# Designing an antibody against MJ0789

The target is MJ0789, an uncharacterized protein from Methanocaldococcus jannaschii. Its site combines largely hydrophobic strands, including the C-terminal one, with loops bearing charged residues.

Target sequence: MKVKIDYDYENDNLLVYKEGAKSKKTLDLDDILIDFDENGDVVGIEILNASKLFNVDKYDLLKNLIKFEAVGKITKDLITLNIKLYLLRRKKEIIKESVVKGLNTIGLKEGEVVIG

Starting antibody Fv: VH: EVQLVQSGAEVKKPGSSVKVSCKASGGTFRNYAYSWVRQAPGQGLEWMGGISPVFGTINYAQKFQGRVTITADESTSTAYMELSSLRSEDTAVYYCARSLLLLLSDSKDYGSWGQGTLVTVSS VL: NFMLTQPHSVSESPGKTVTISCTRSSGSIGNSYVYWYQQRPGSAPTTVIYRDSNRQSGVPDRFSGSIDSSSNSASLTISGLKTEDEADYYCQSTKSSVTYWVFGGGTKLTVL

Predicted complex (target, then binder):
Amino acid sequence: MKVKIDYDYENDNLLVYKEGAKSKKTLDLDDILIDFDENGDVVGIEILNASKLFNVDKYDLLKNLIKFEAVGKITKDLITLNIKLYLLRRKKEIIKESVVKGLNTIGLKEGEVVIG
Amino acid sequence: EVQLVQSGAEVKKPGSSVKVSCKASGGTFRNYAYSWVRQAPGQGLEWMGGISPVFGTINYAQKFQGRVTITADESTSTAYMELSSLRSEDTAVYYCARSLLLLLSDSKDYGSWGQGTLVTVSS
Amino acid sequence: NFMLTQPHSVSESPGKTVTISCTRSSGSIGNSYVYWYQQRPGSAPTTVIYRDSNRQSGVPDRFSGSIDSSSNSASLTISGLKTEDEADYYCQSTKSSVTYWVFGGGTKLTVL
């Protein structure tokens, strides 16, 4: 299955997902939704208000986004994600980071997450 | 299919050190955590420590704290374990093993083991 | 810290079903994923079950893994037992991170 990156300019939503995969559980971290399959793997991440979260122009997300990376840790109580957006402006690579933390409200098992 | 290939058997004297390598193939190196596990003759599996290259996290079993060093080299997709101050009771087969992190990508290898490295400590 | 306790040995006849338990001493078995490994004499271990109940590629569907919260244990069940299933079986879980492993003591399965 292929990983896709879609930016919805109108709604300012950045979606990174595995095409054709089925979600079993969704973790809601306010502006970030993460979907997991029955094997515990990540199948999608949706970032709401993405231009605001990363302090970037919506046009940059639409036209200049070349790479998405996220790494995170799940503990019994806490989930932490470090998210990197790679933008290409005038042939220069620019990296925008955000760290997102939230509660493990749906009882996800402890583990380490890699997206992108 | 063999995903982890370890360095060859070694014979060591008491008080010396040994460094065992574990070359990974198949899958992306950063997508796995790597553990080192040993097995003395006739004994069960004994966890020594583990590393996550992408997070830089390293944990050691208390028994080996101060004697074991675990490292990873992403450029060569190789994990290493070094055990110092060797004693005869360190004679064992040393295994590397890997566990797949929670991914947004396809993988068929959720966990695999190296072939093992016999380390014999004798005078 | 916690321990994982397995029976030292189990035995059963070909064609029958055997269950190997793996009991966690403190904290919930459900906090972390459980893995099951098979080790035949003279060979490296191989993964049978990953993340509680998923079979590794190439493992027959007669192998299954399960979690029982009430007994705070994991189980490996082998149905339709074959002589080739004779091996040592280890459960393994993690503490806080996939980089910190805890093994059960291992179970010798004899197929009579």

Every structure and outcome here reflects a computer model's view of the interface, not a laboratory measurement. Numbering is sequential along each chain. Antibody residues are marked heavy or light; all others belong to the target.

## 1. Light S96L

The backbone of light Ser96, in CDR-L3, hydrogen-bonds to Glu110. What does leucine do here?

Prediction: The mutation is computed to be neutral, so the starting design remains the running best. The backbone bonds to Lys73 instead, perhaps an even trade.

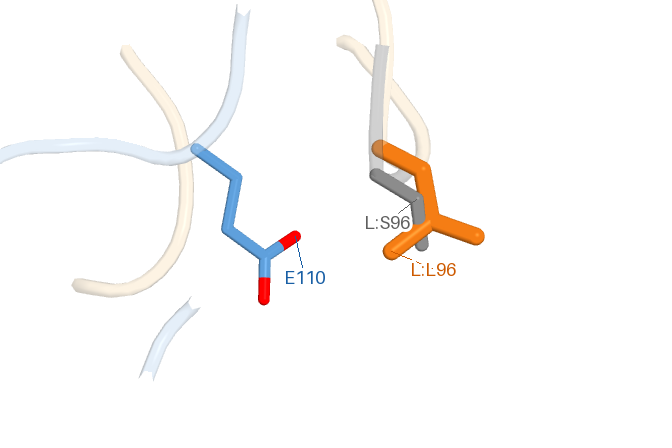
Light S96L, with the old side chain gray, the new one orange and target Glu110 blue. Throughout, dashed lines are the polar contacts of just the one model drawn; a bond that most other predictions lack is treated as absent in the text.

## 2. Light V98I

Light Val98, in CDR-L3, rests against Glu112 and makes a backbone hydrogen bond to it. How does isoleucine compare?

Prediction: It is computed to make little difference and is set aside. The same contacts persist, suggesting that the extra carbon reaches nothing new.

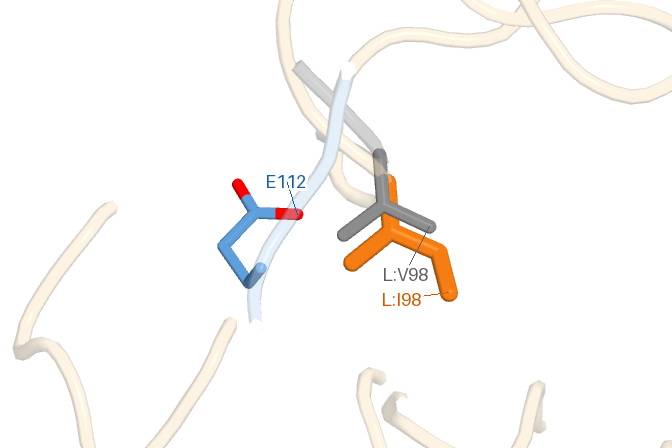
Light V98I beside target Glu112.

## 3. Heavy L104P

Heavy Leu104, in CDR-H3, occupies a pocket formed by Val3, Val16, Tyr17, Lys18, Val42, Val43 and Ile115, and pairs with Val114's backbone. What follows from proline?

Prediction: This candidate is computed to be level with the running best, which stays. Proline touches only Lys18, Val42 and Val43. The antibody shifts, and heavy Leu101 pairs with Val114, possibly compensating.

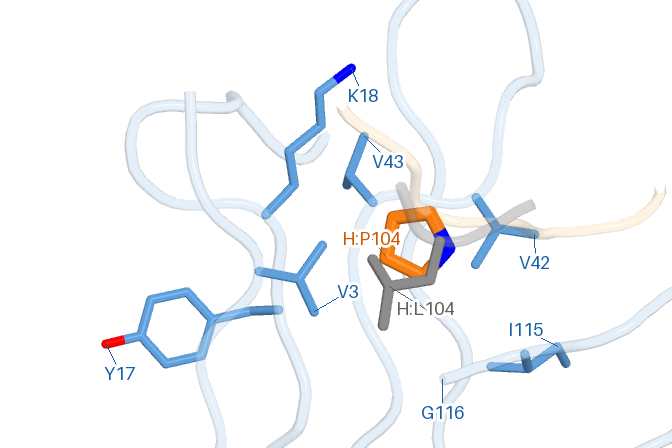
Heavy L104P among target Val3, Tyr17, Lys18, Val42, Val43 and Ile115.

## 4. Heavy S105L

Heavy Ser105, in CDR-H3, hydrogen-bonds through its backbone to Lys18. How does leucine fare?

Prediction: It is computed to be probably unfavorable and is dropped. Leucine meets Val3 and Gly116, but the Lys18 bond disappears, as does backbone pairing of heavy Leu102 with Glu112 and heavy Leu103 with Val42. Burying the new side chain may pull the loop out of place.

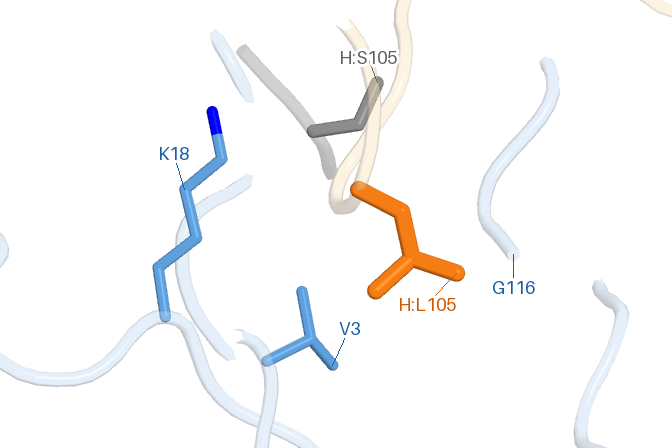
Heavy S105L with target Val3, Lys18 and Gly116.

## 5. Light V98Y

Light Val98 contacts Glu112 through packing and a backbone hydrogen bond. What does an aromatic ring change?

Prediction: Tyrosine is computed to be favorable and joins the running best. It keeps the hydrogen bond and lies against Gly111. Glycine leaves its backbone exposed, and a flat ring plausibly covers that surface better than valine or isoleucine.

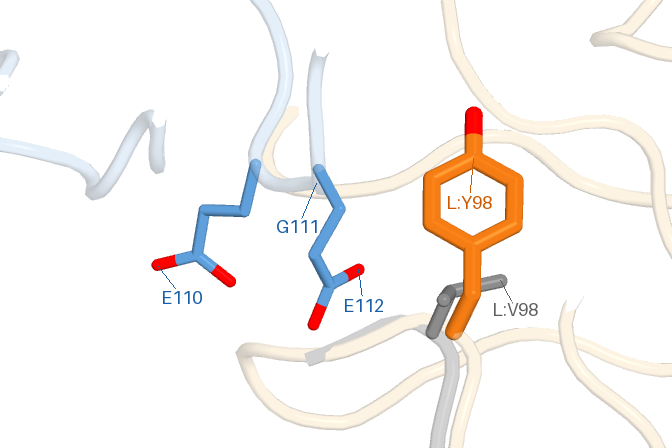
Light V98Y with target Glu110, Gly111 and Glu112.

## 6. Heavy L104M

Heavy Leu104 sits in the pocket that includes Val3, Val16, Val42 and Ile115. What happens with methionine?

Prediction: Computed to be favorable, this mutation is carried forward with light V98Y. Methionine retains most pocket contacts and also reaches Gly44. Its flexible, unbranched chain probably follows the cavity more closely.

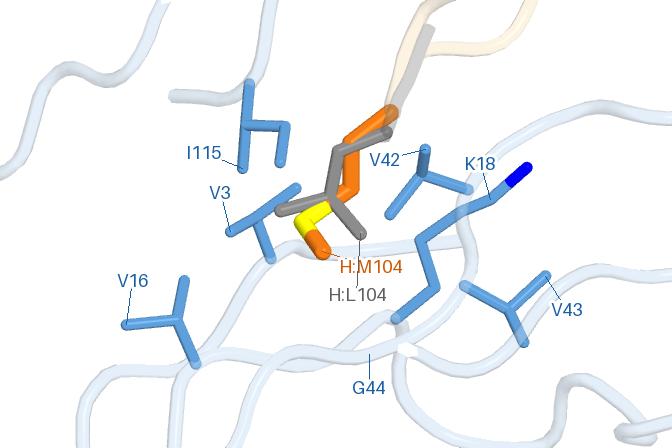
Heavy L104M among target Val3, Val16, Lys18, Val42, Val43, Gly44 and Ile115.

## 7. Light Y33E

Light Tyr33, in CDR-L1, lies against Lys109. What is the effect of glutamate?

Prediction: The effect is computed to be strongly unfavorable, so tyrosine stays. Glutamate touches Lys109 without forming a salt bridge, and heavy Leu102 loses its backbone pairing with Glu112 and Val114. Light Asp52 already partners the lysine's charge in the starting design, so a ring may serve better than another acid.

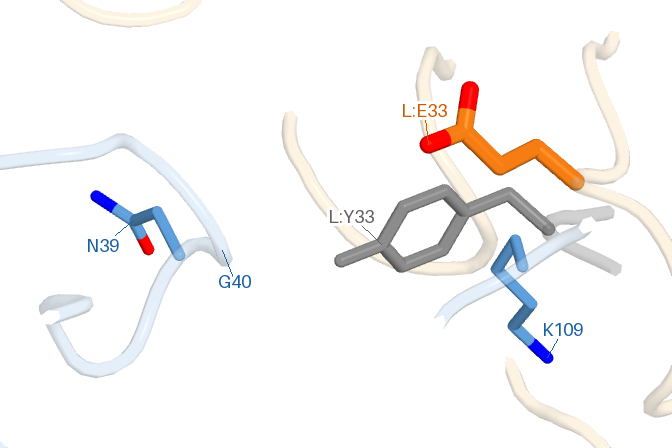
Light Y33E near target Asn39, Gly40 and Lys109.

## 8. Light S97G

Light Ser97, in CDR-L3, hydrogen-bonds to Glu112. What if its side chain is removed?

Prediction: Little change is computed, and serine is retained. Glycine only grazes Glu110, Gly111 and Glu112, but heavy Ser52 picks up a bond to Glu112, which may offset the loss.

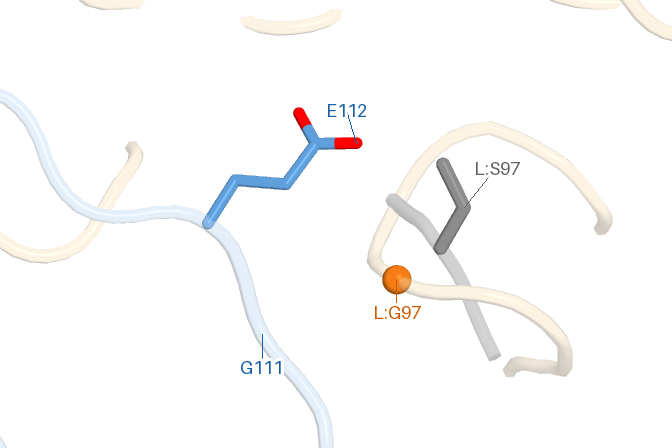
Light S97G beside target Gly111 and Glu112.

## 9. Heavy V54F

Heavy Val54, in CDR-H2, scarcely reaches Val71 and Val114. How does phenylalanine compare?

Prediction: The candidate is computed to be neutral and is not adopted. The ring settles against Val71, while heavy Phe55 loses Val71 and Gly72. One residue seems to gain at its neighbor's expense.

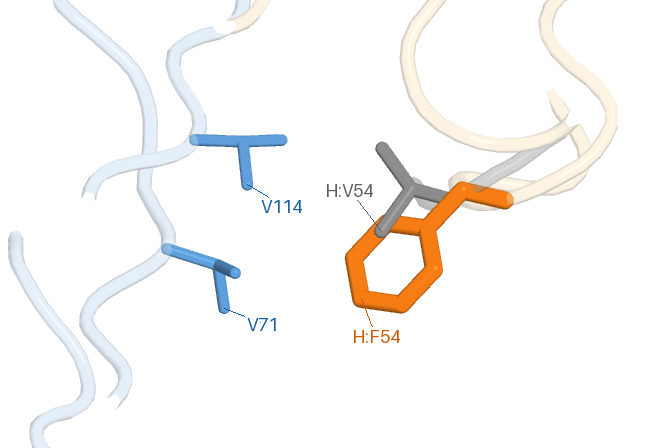
Heavy V54F with target Val71 and Val114.

## 10. Heavy L102I

Heavy Leu102, in CDR-H3, pairs with the backbones of Glu112 and Val114 and leans on Glu112 and Val113. Does moving its branch point matter?

Prediction: Isoleucine is computed to be favorable and enters the running best. It keeps the pairing and the Val113 contact, giving up packing against Glu112. Contacts alone do not explain the gain; beta-branched residues favor extended backbones, so isoleucine may steady this strand-like stretch.

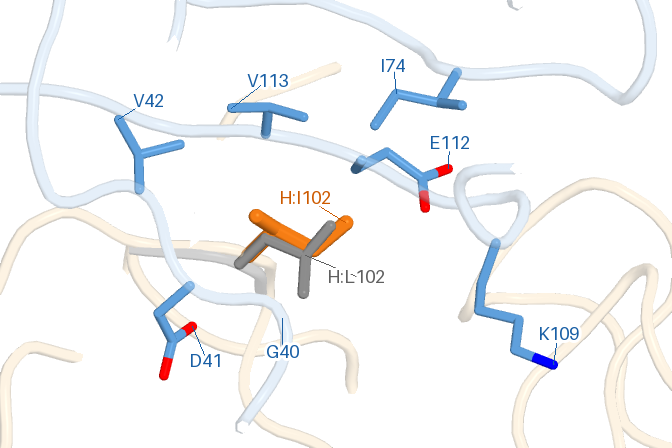
Heavy L102I with target Val42, Ile74, Lys109, Glu112 and Val113.

## 11. Heavy V54L

Heavy Val54 makes only glancing contact with Val71 and Val114. What does leucine bring?

Prediction: It is computed to be highly unfavorable, and valine stays. Leucine merely brushes Val114, while heavy Phe55 loses Gly72 and heavy Ile102 unpairs from Glu112. Since the larger phenylalanine is tolerated, size is not a sufficient explanation, and the cause remains unclear.

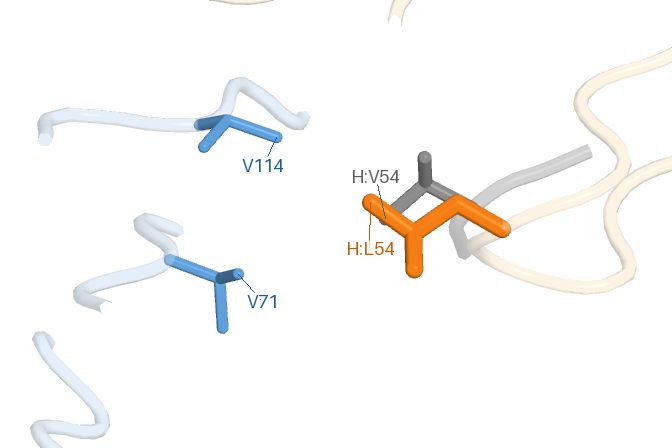
Heavy V54L with target Val71 and Val114.

## 12. Heavy S105D

Heavy Ser105 has a backbone hydrogen bond to Lys18. How does aspartate fare beside this lysine?

Prediction: No clear difference is computed, leaving the running best unchanged. The backbone bond survives, but aspartate adds no salt bridge, perhaps because heavy Asp106 already supplies one.

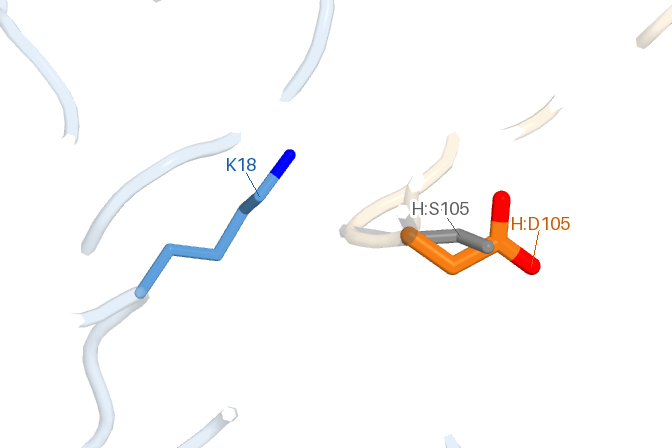
Heavy S105D beside target Lys18.

## 13. Heavy I102R

Heavy Ile102 touches Val113 and pairs with Glu112 and Val114. What happens with arginine?

Prediction: This mutation is computed to be very unfavorable and is discarded. Arginine contacts Val114 and hydrogen-bonds to Gly116's backbone, and the original pairing is gone. A long, charged side chain probably cannot settle into isoleucine's place.

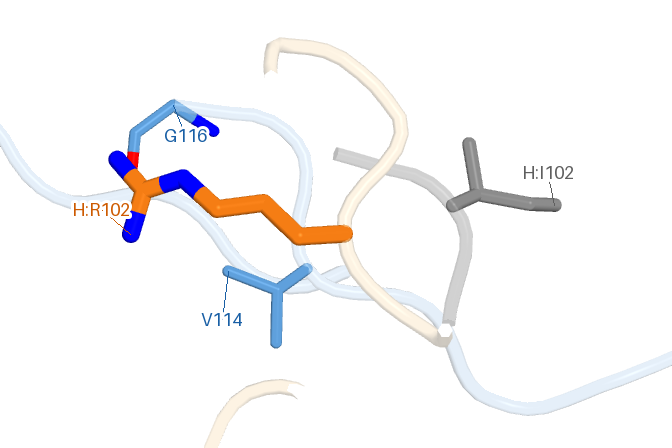
Heavy I102R with target Val114 and Gly116, the old antibody overlaid on the new pose.

## 14. Heavy I102F

Heavy Ile102 lies along the strand from Glu112 to Val114. What about phenylalanine, which is larger but uncharged?

Prediction: Phenylalanine is computed to be unfavorable, so isoleucine remains. It touches only Val114 and loses the backbone pairing, suggesting that shape matters here as well as hydrophobicity.

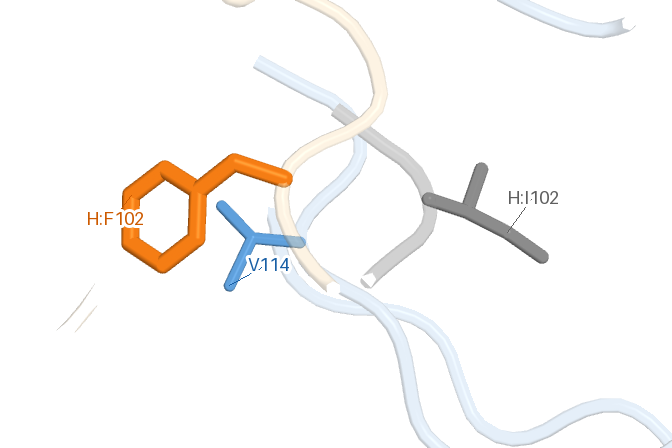
Heavy I102F with target Val114, the old antibody overlaid on the new pose.

## 15. Heavy M104W

Heavy Met104 nestles among Val3, Val16, Tyr17, Lys18, Val42, Val43, Gly44 and Ile115. How does tryptophan compare?

Prediction: Computed to be strongly unfavorable, it does not replace methionine. The ring reaches Ile45, but heavy Ile102 loses its bond to Glu112, and heavy Leu103 its bonds to Asp41 and Val42. Accommodating this bulk likely displaces the adjoining backbone.

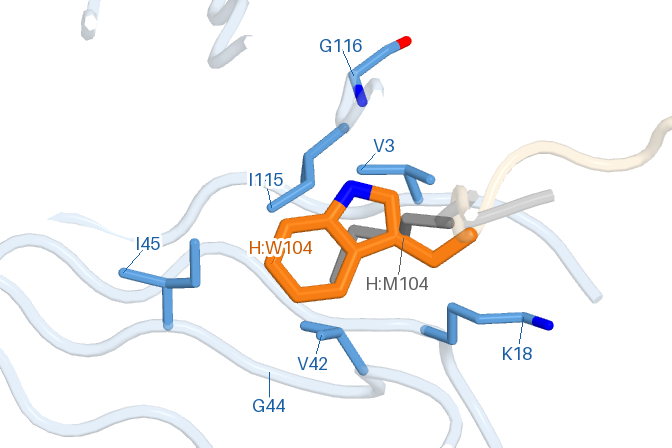
Heavy M104W among target Val3, Lys18, Val42, Gly44, Ile45 and Ile115.

## 16. Light S97G

Light Ser97 still hydrogen-bonds to Glu112. What does glycine do now that heavy Ile102 is present?

Prediction: Again it is computed to be neutral and is left out. Glycine hardly meets the target, and heavy Ser52 once more bonds to Glu112, apparently standing in.

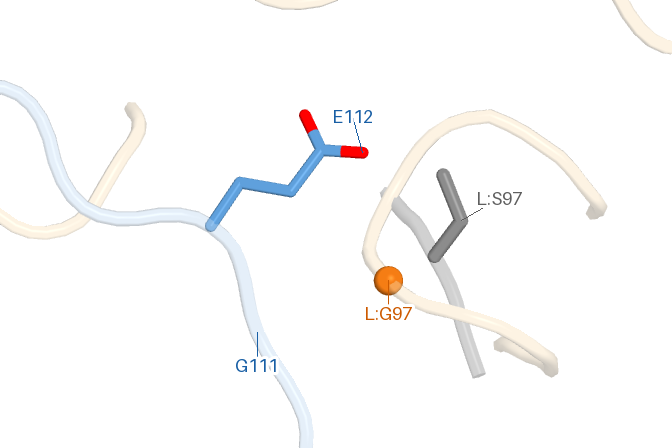
Light S97G with target Gly111 and Glu112.

## What the predictions favor

The overall best design combines light V98Y with heavy L102I/L104M. It is computed to be far more favorable than the start, and its interface is predicted with confidence.

Final sequences: VH: EVQLVQSGAEVKKPGSSVKVSCKASGGTFRNYAYSWVRQAPGQGLEWMGGISPVFGTINYAQKFQGRVTITADESTSTAYMELSSLRSEDTAVYYCARSLLILMSDSKDYGSWGQGTLVTVSS VL: NFMLTQPHSVSESPGKTVTISCTRSSGSIGNSYVYWYQQRPGSAPTTVIYRDSNRQSGVPDRFSGSIDSSSNSASLTISGLKTEDEADYYCQSTKSSYTYWVFGGGTKLTVL

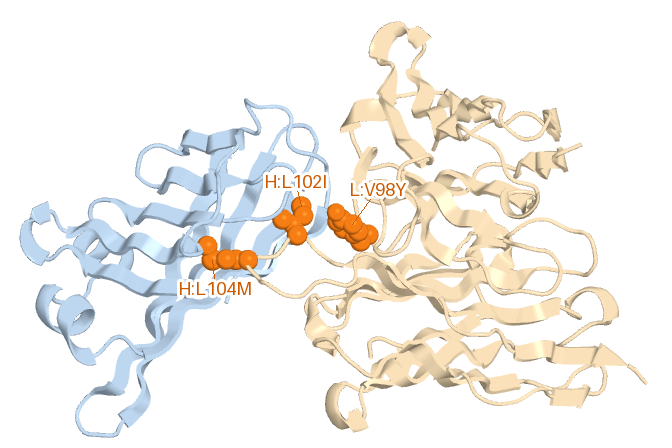
The final complex, with the target pale blue, the antibody pale orange and the mutated side chains as orange spheres.

The predictions favor a CDR-H3 whose backbone pairs with Glu112, Val114 and Val42. Heavy position 102 does best with compact, beta-branched isoleucine, and heavy 104 with flexible, hydrophobic methionine. Small polar residues at heavy 105 preserve the bond to Lys18.

Around this core, the predictions favor tyrosines at light 98 and light 33, against Gly111 and Lys109. Heavy Phe55 covers Val71 and Gly72, and salt bridges join heavy Asp106 to Lys18, light Arg51 to Asp41 and light Asp52 to Lys109, although no mutation tests these directly.

The predictions argue against arginine or phenylalanine at heavy 102, tryptophan at heavy 104, glutamate at light 33, leucine at heavy 54 and probably leucine at heavy 105. Each disturbs CDR-H3's backbone pairing. Some neutral candidates also lose part of that pairing, so its loss is a warning rather than a verdict, but the favored side chains fit their local surface while keeping the loop aligned with the target's C-terminal strand.